Variants of a minibinder against a Streptomyces ATP/GTP-binding protein

The target was an ATP/GTP-binding protein from Streptomyces, with this sequence: MTAVGNTQPFCVLMAGLPGSGKTTLSSALTARGFIRLCPDEEMFRRHGVYGIDFPRGIFPALERPVLEEISIELGEQLRSGQDVVIDHGFWTPDDRARWRAIATDAGATVALVYLEASHEELWSRVSKRNARHEADPNSIYFSESDLLRYRTRFVPPGADEPHLVYDGNPESVLKFLQQ

The starting minibinder had this sequence: KKHFSKELMDAYNNFMDFIWDEQGIDTSYLSNDELLDAMRKHFPQWQKEKGYDEVKLESLLDIAEDALA

Here is the predicted structure of the unmutated complex.
């Protein structure tokens, strides 16, 4: 038996704010065999509709155990040889380094994909998504002031943090991983 | 399952933003007990500075405890 497919599994992590296109890229990768892990879907399942069932300010505390469980699932899937994408925006270098370490310790080749967008681009997408909030219970409502606040908390990847600036084409991510 | 007024939920959100953005405490890294302790510690300053004289600390703790249960 030849060792065809003797490459390490792939892990895609993302840096991006709400409205940056994380779910669109994640979904495109599932069409190419990636397992998608999404903390927001688990949050909805556990805690209901954001902003109606609990105030937005408790979201980080509710999300912490979900992210811990997702990190365990990430390691398990990668060790089993599955390619994984995490549908989550990692806002800080420390979080991105920690999740990269989890993935590399599980034997994966990691791509950090930076979904860069201006405030105006993000708000345009978020406001359209907000209009569908009641029609799509998985859609998280964000005010413009929330988005501006989240931008102040977000630390973009710098030159010293390996990453790919997303060009809108999922194939670019796959090419980056194969290098 | 408790239901909280919009006004109390707005106050809760303002308080969490105060802790994170003005006190420099990223609450996503806090355990549940650390979050409750941070709320107790920072409530007097927040209440005074932001003008929430009618809000009780226990009401804000009730929101956190209900959500975390």
């Amino acid at each position: 038996m030849t060792a065809v497919g003797n490459t390490q599994p792939f892990c895609v992590l993302m840096a991006g704010l709400p409205g940056s296109g994380k779910t669109t890229l994640s979904s495109a990768l599932t069409a190419r065999g990636f397992i998608r892990l999404c903390p927001d879907e688990e949050m909805f399942r556990r805690h209901g509709v954001y902003g109606i069932d609990f105030p937005r300010g408790i979201f980080p505390a509710l999300e912490r155990p979900v992210l811990e469980e997702i990190s365990i699932e990430l390691g398990e899937q990668l060790r089993s040889g599955q390619d994984v994408v995490i549908d989550h925006g990692f806002w800080t270098p420390d979080d991105r380094a920690r999740w990269r370490a989890i993935a590399t310790d599980a034997g994966a080749t990691v791509a950090l994909v930076y979904l860069e967008a201006s405030h105006e681009e993000l708000w345009s997408r978020v406001s359209k998504r907000n209009a569908r909030h009641e029609a799509d219970p998985n859609s998280i409502y964000f005010s413009e002031s929330d988005l501006l606040r989240y931008r102040t908390r977000f630390v973009p990847p710098g030159a010293d943090e390996p990453h790919l600036v997303y060009d809108g084409n999922p194939e670019s991510v796959l090419k980056f991983l194969q290098q | 399952k408790k239901h909280f007024s919009k006004e109390l939920m707005d106050a809760y959100n303002n308080f969490m933003d105060f802790i994170w953005d003005e006190q420099g405490i990223d609450t996503s890294y806090l355990s549940n007990d650390e979050l409750l302790d941070a709320m107790r510690k920072h409530f007097p300053q927040w209440q005074k500075e932001k003008g929430y004289d009618e809000v009780k600390l226990e009401s804000l703790l009730d929101i956190a405890e209900d959500a975390l249960a």

All structures and outcomes here were computed rather than measured, with each change in binding reflecting how a structure prediction model scored that variant's interface.

With the starting binder as the reference, the first design carried D21L, and it was far inferior by the score. On the binder's first helix, D21 had rested against the target's R149 and formed salt bridges with R149 and R153. Leucine is similar in size but has no charge to offer these arginines, which may be why the model could not place the variant reliably.

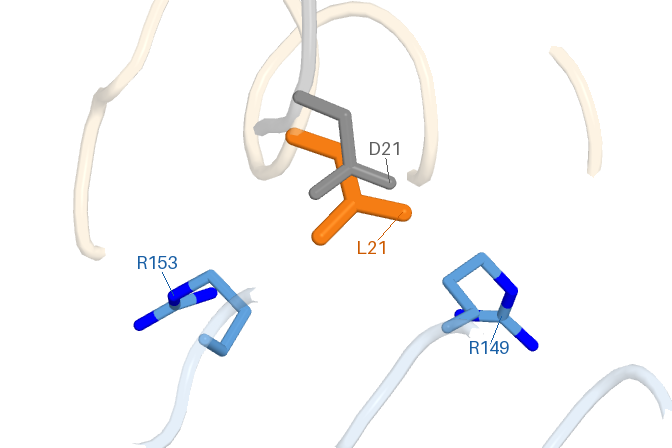
D21L beside target residues R149 and R153, with the old side chain in gray, the new one in orange and the target's residues in blue. Each close-up shows one of several predicted models, with close polar atoms joined by dashes; the discussion ignores those that don't recur across predictions.

One turn back along that helix, D17Q was expected to hurt badly. The binder's D17 had made salt bridges with the target's R56, R149 and R153, and with glutamine no dependable complex emerged. Glutamine can still form hydrogen bonds, so polarity alone seemed a poor substitute for a short, negatively charged side chain.

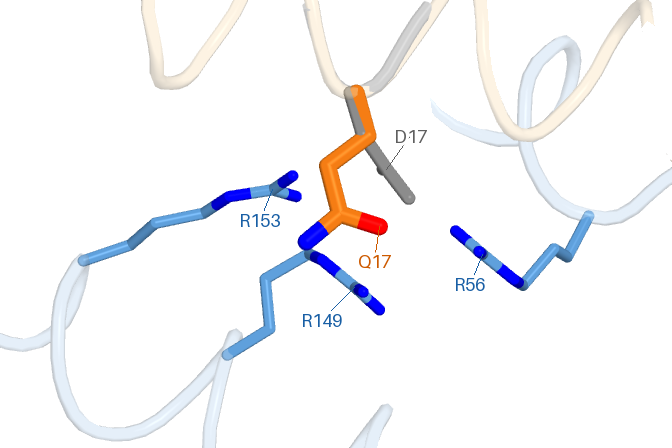
D17Q laid onto the reference pose, with target residues R56, R149 and R153.

Over on the third helix, A64E was inferior by the score. The alanine had only grazed the target's I58. Glutamate packed against it, while the binder's I63 lost its contact with the target's P55. Bringing a charge up to a hydrophobic side chain, and giving up nonpolar packing nearby, was probably a poor trade.

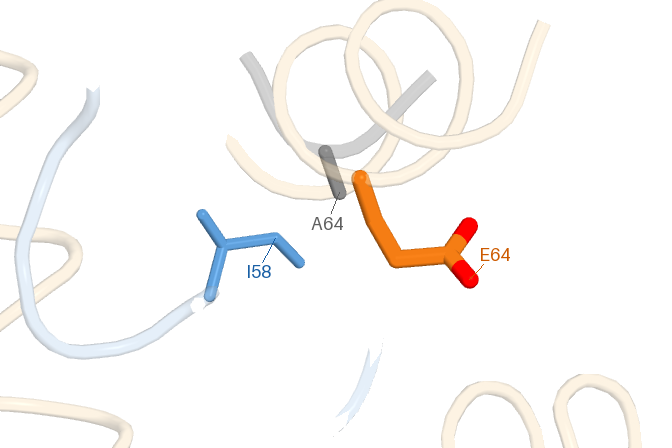
A64E next to the target's I58.

L68M, near the end of the same helix, scored far below the reference. The leucine had nestled against the target's I58 and A61, whereas the methionine design had no trustworthy placement. Both residues are hydrophobic, so the difference may have come from shape, with branched leucine fitting better than a longer, more flexible chain.

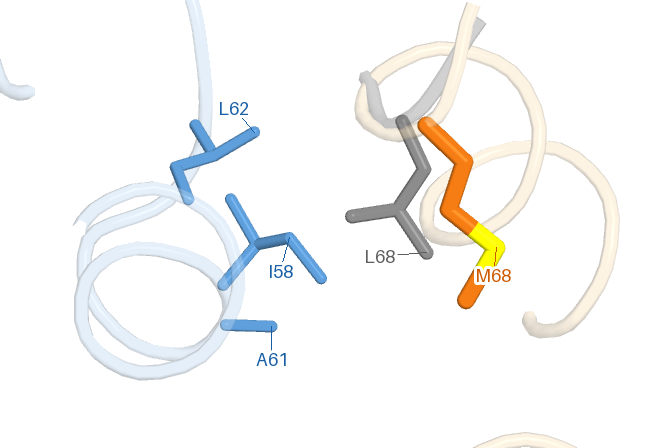
L68M laid onto the reference pose, with target residues I58, A61 and L62.

In the loop after the binder's first helix, L30Y was expected to make little difference. This position hydrogen-bonded to the target's R64 through its backbone, and the bond survived the swap. Elsewhere, the binder's W20 left the target's P60, D21 lost its salt bridge to target R149, and Y29 lost its hydrogen bond to target T92. Those links appeared dispensable here, but the mutation was not kept.

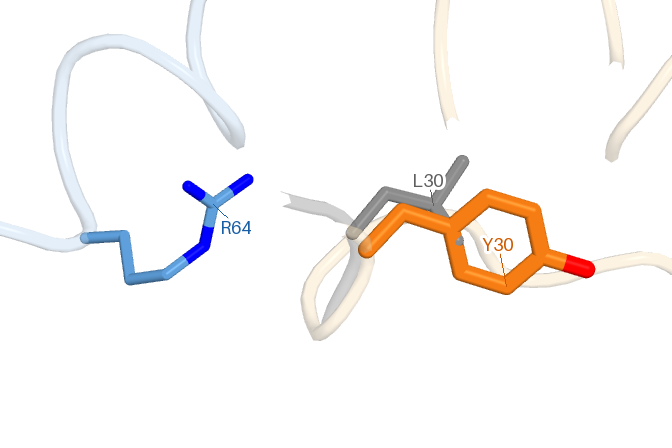
L30Y beside the target's R64.

Back on the first helix, D21F was expected to hurt a great deal. The aspartate's pairing with the target's R149 and R153 gave way to an uncertain complex. An aromatic ring can stack against arginine, but that evidently did not replace the attraction between opposite charges.

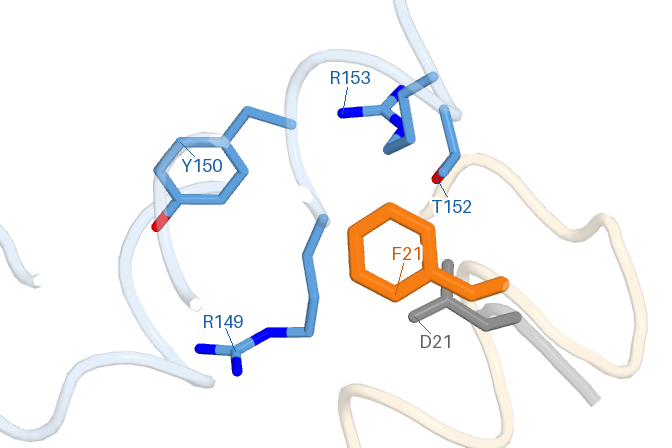
D21F among target residues R149, Y150, T152 and R153.

The next design, Y12W, came out far inferior by the score. Like the tyrosine before it, tryptophan reached from the first helix to the target's P55, G57 and I58, and the only loss was the packing of binder Y29 against target D95. The larger ring may have fitted awkwardly, though the contacts did not explain so large a drop.

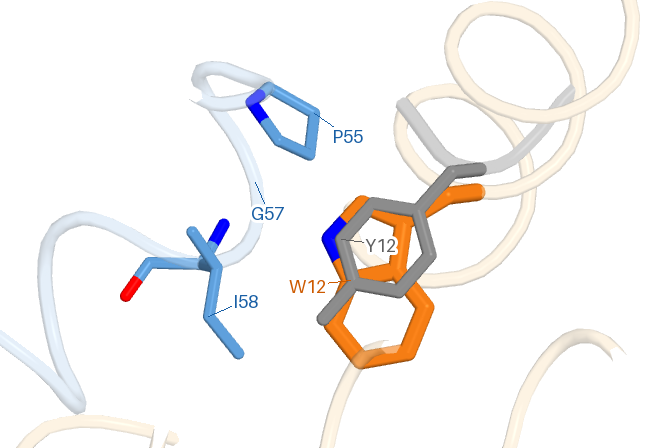
Y12W with target residues P55, G57 and I58.

At the same position, Y12M was also expected to hurt severely. Methionine held on to the target's P55 but not to G57 or I58, and the interface rearranged. The binder's N13 traded a hydrogen bond to the backbone of target G57 for one to G51. Binder D17 lost its contacts with the target's R149 and R153, which gained binder W20 and D26 as partners, respectively. A ring of the right size at position 12 may have helped keep the helix seated.

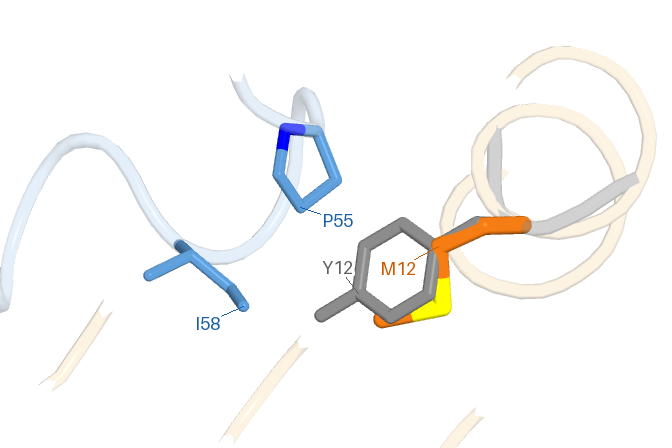
Y12M with the reference binder laid onto the new pose, showing target residues P55 and I58.

W20E, also on the first helix, fell far short of the reference. The tryptophan had lain against the target's P60 and R153, and without it the model found no convincing arrangement. An acid might look like a natural partner for R153, but this position seemed to need the broad packing surface of the ring.

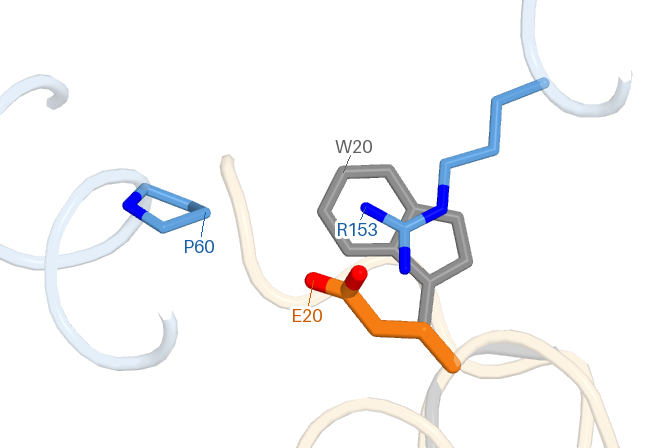
W20E laid onto the reference pose, with target residues P60 and R153.

The loop mutation S28T left the score about level. Serine had brushed the target's P60 and R64, and threonine did the same while just reaching L67. The binder's Y29 gained packing on target R98 but lost its hydrogen bond to target T92, and binder D26 came near the like charge of target D95. These shifts may have cancelled out, and serine stayed.

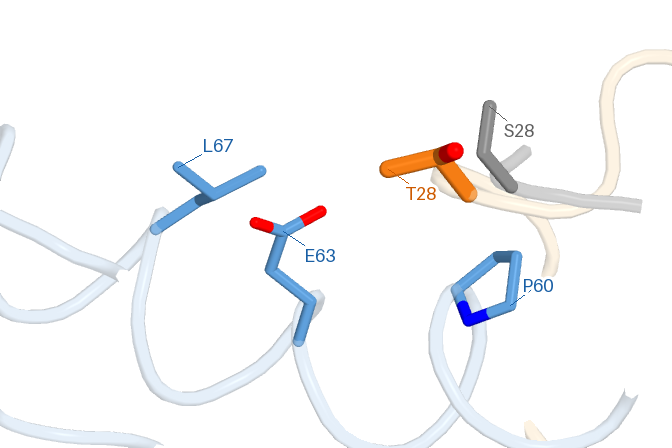
S28T near target residues P60, E63 and L67.

Further along the loop, S31W was expected to hurt. Tryptophan pressed against the target's R64, which serine had scarcely reached, but the binder's W20 and L68 lost their packing on the target's P60 and A61, respectively. The added bulk plausibly won a local contact at the expense of the overall fit.

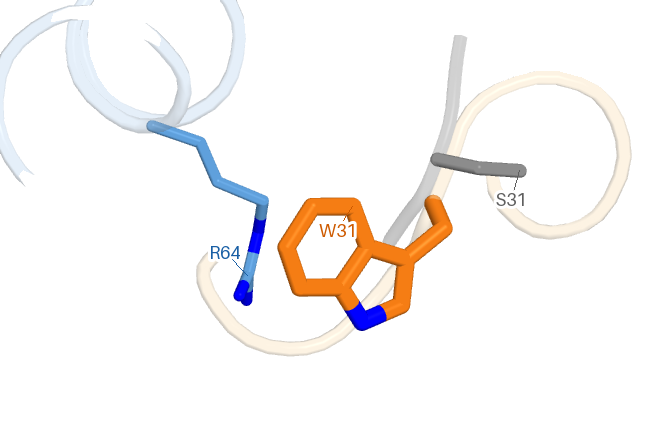
S31W next to the target's R64.

By the score, D21S was far inferior. Serine is small and polar, yet it could not reproduce the aspartate's salt bridges to the target's R149 and R153, and the binder's placement became unreliable. That argued against bulk or greasiness as the whole explanation for the earlier results at this position.

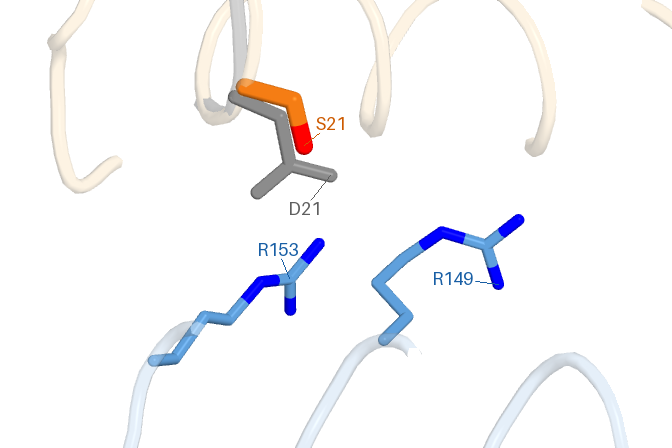
D21S laid onto the reference pose, with target residues R149 and R153.

D21Y was likewise expected to do serious harm. With a ring and a hydroxyl replacing the carboxylate that had faced the target's R149 and R153, the model again settled on no credible complex. Leucine, phenylalanine, serine and tyrosine all lacked the negative charge, making its loss the simplest shared explanation. The starting binder remained the reference.

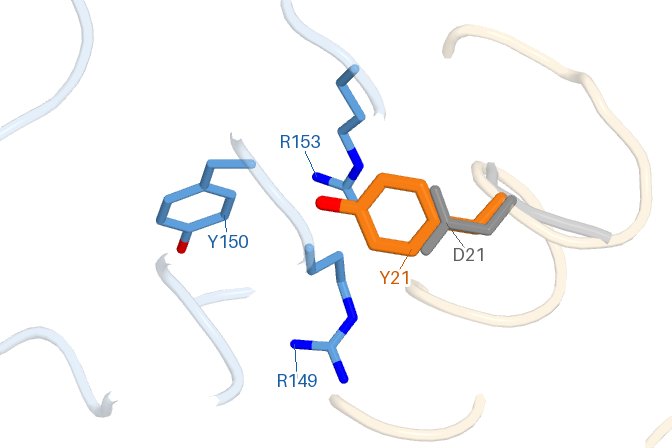
D21Y laid onto the reference pose, with target residues R149, Y150 and R153.

Earlier in the first helix, M9T was superior by the score. Threonine packed against the target's P55 as methionine had, and the only change elsewhere was that binder D21 lost its salt bridge to target R149. A shorter, less flexible side chain may have suited the spot beside the proline, although the contacts showed no clear reason for the gain. This design became the reference.

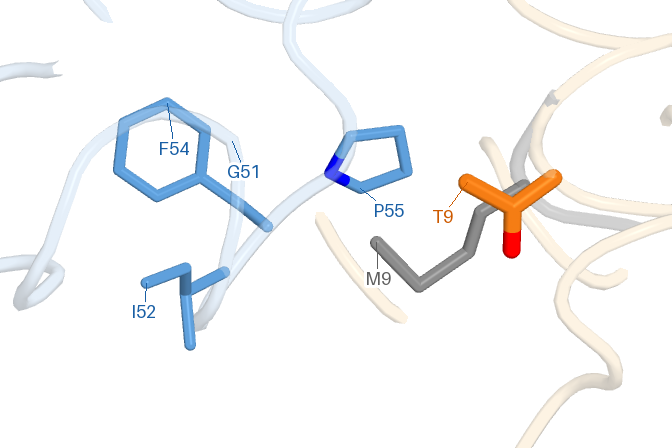
M9T with target residues G51, I52, F54 and P55.

Added to that reference, L35R on the second helix was expected to hurt greatly. Leucine had made only glancing contact with the target's I58 and A61. Arginine leaned on A61, but the binder's Y12, W20 and D21 lost their packing against the target's P55, P60 and R149, respectively. A long, charged side chain beside this nonpolar patch probably disturbed the seating of the first helix.

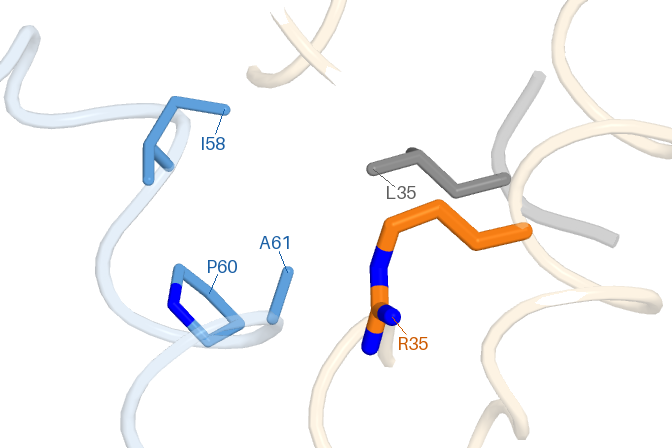
L35R near target residues I58, P60 and A61.

In the loop, Y29F was far inferior to the M9T reference by the score. Tyrosine had hydrogen-bonded to the target's T92 and D95 and rested against D95, while phenylalanine merely skimmed the target's R64. The two differ only by a hydroxyl, so that group likely anchored the ring to this polar part of the target. The tyrosine stayed.

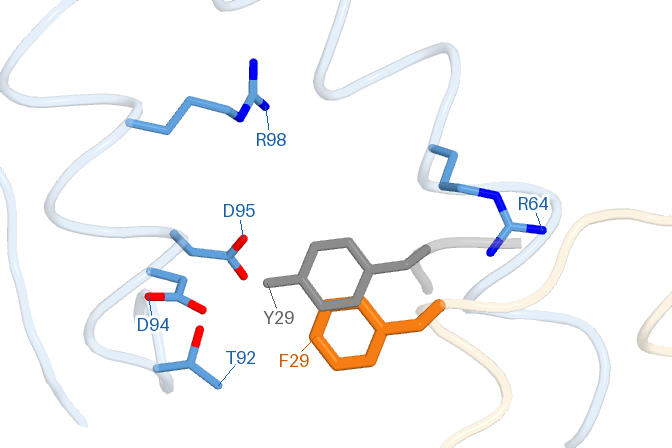
Y29F among target residues R64, T92, D94, D95 and R98.

The same chemical change on the first helix, Y12F, was expected to help. Phenylalanine preserved the tyrosine's packing against the target's P55, G57 and I58, so the contacts alone did not account for the gain. The hydroxyl here had made no hydrogen bond to the target, and removing it may have spared the cost of burying a polar group against a largely nonpolar surface. The mutation was kept alongside M9T.

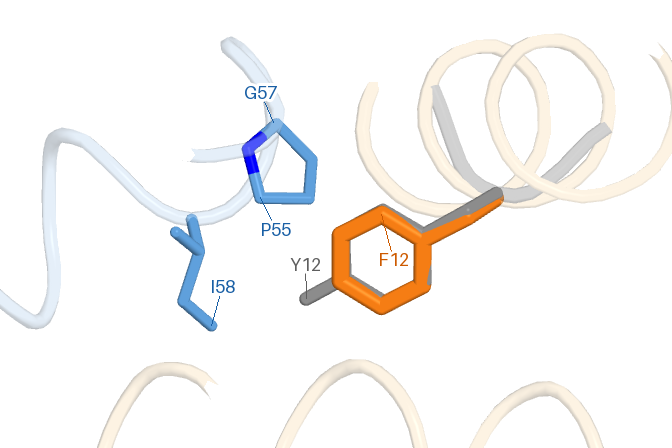
Y12F with target residues P55, G57 and I58.

The best design overall was therefore M9T/Y12F, which was far superior to the starting binder by the score and had a confidently predicted interface. Its sequence was: KKHFSKELTDAFNNFMDFIWDEQGIDTSYLSNDELLDAMRKHFPQWQKEKGYDEVKLESLLDIAEDALA

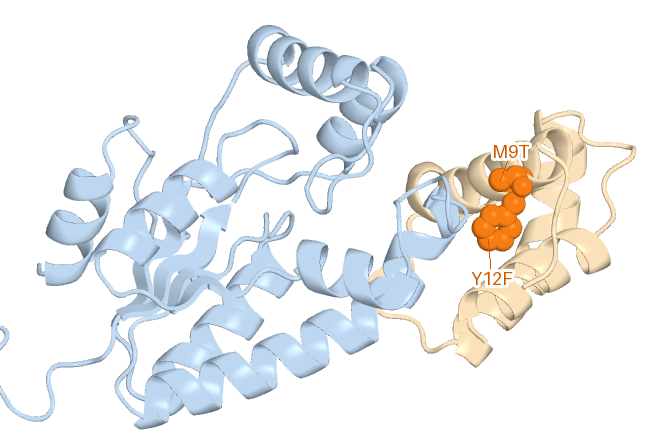
The whole final complex, with the target in pale blue, the binder in pale orange and the side chains changed by M9T/Y12F as orange spheres.

So what did this target want from a binder? The predictions favored aspartates at binder positions 17 and 21, facing the target's arginines. In the best design, D17 paired with target R56, R149 and R153, and D21 paired with R153 while resting on R149. Beside them, the predictions preferred tryptophan to another acid at position 20, against the target's P60 and R153.

Along the target's P55, G57, I58 and A61, they favored uncharged side chains of a particular shape: threonine over methionine at binder position 9, phenylalanine over tyrosine, tryptophan or methionine at 12, and leucine over methionine at 68. The binder's M16, I63 and A67 completed that packing, and its N13 hydrogen-bonded to the backbone of target R56 and G57, though none of those binder positions was varied. In the binder's loop, the predictions favored tyrosine at 29, whose hydrogen bond to target D95 persisted in the best design, while position 30 held target R64 through its backbone and tolerated either leucine or tyrosine.

The changes to avoid, as far as the predictions went, were neutralizing either aspartate, removing the hydroxyl at binder position 29, adding bulk at 31, and bringing a charge to the nonpolar patch from 35 or 64. They favored charges and hydroxyls where the target offered a partner for them, and closely fitted nonpolar surface where it did not.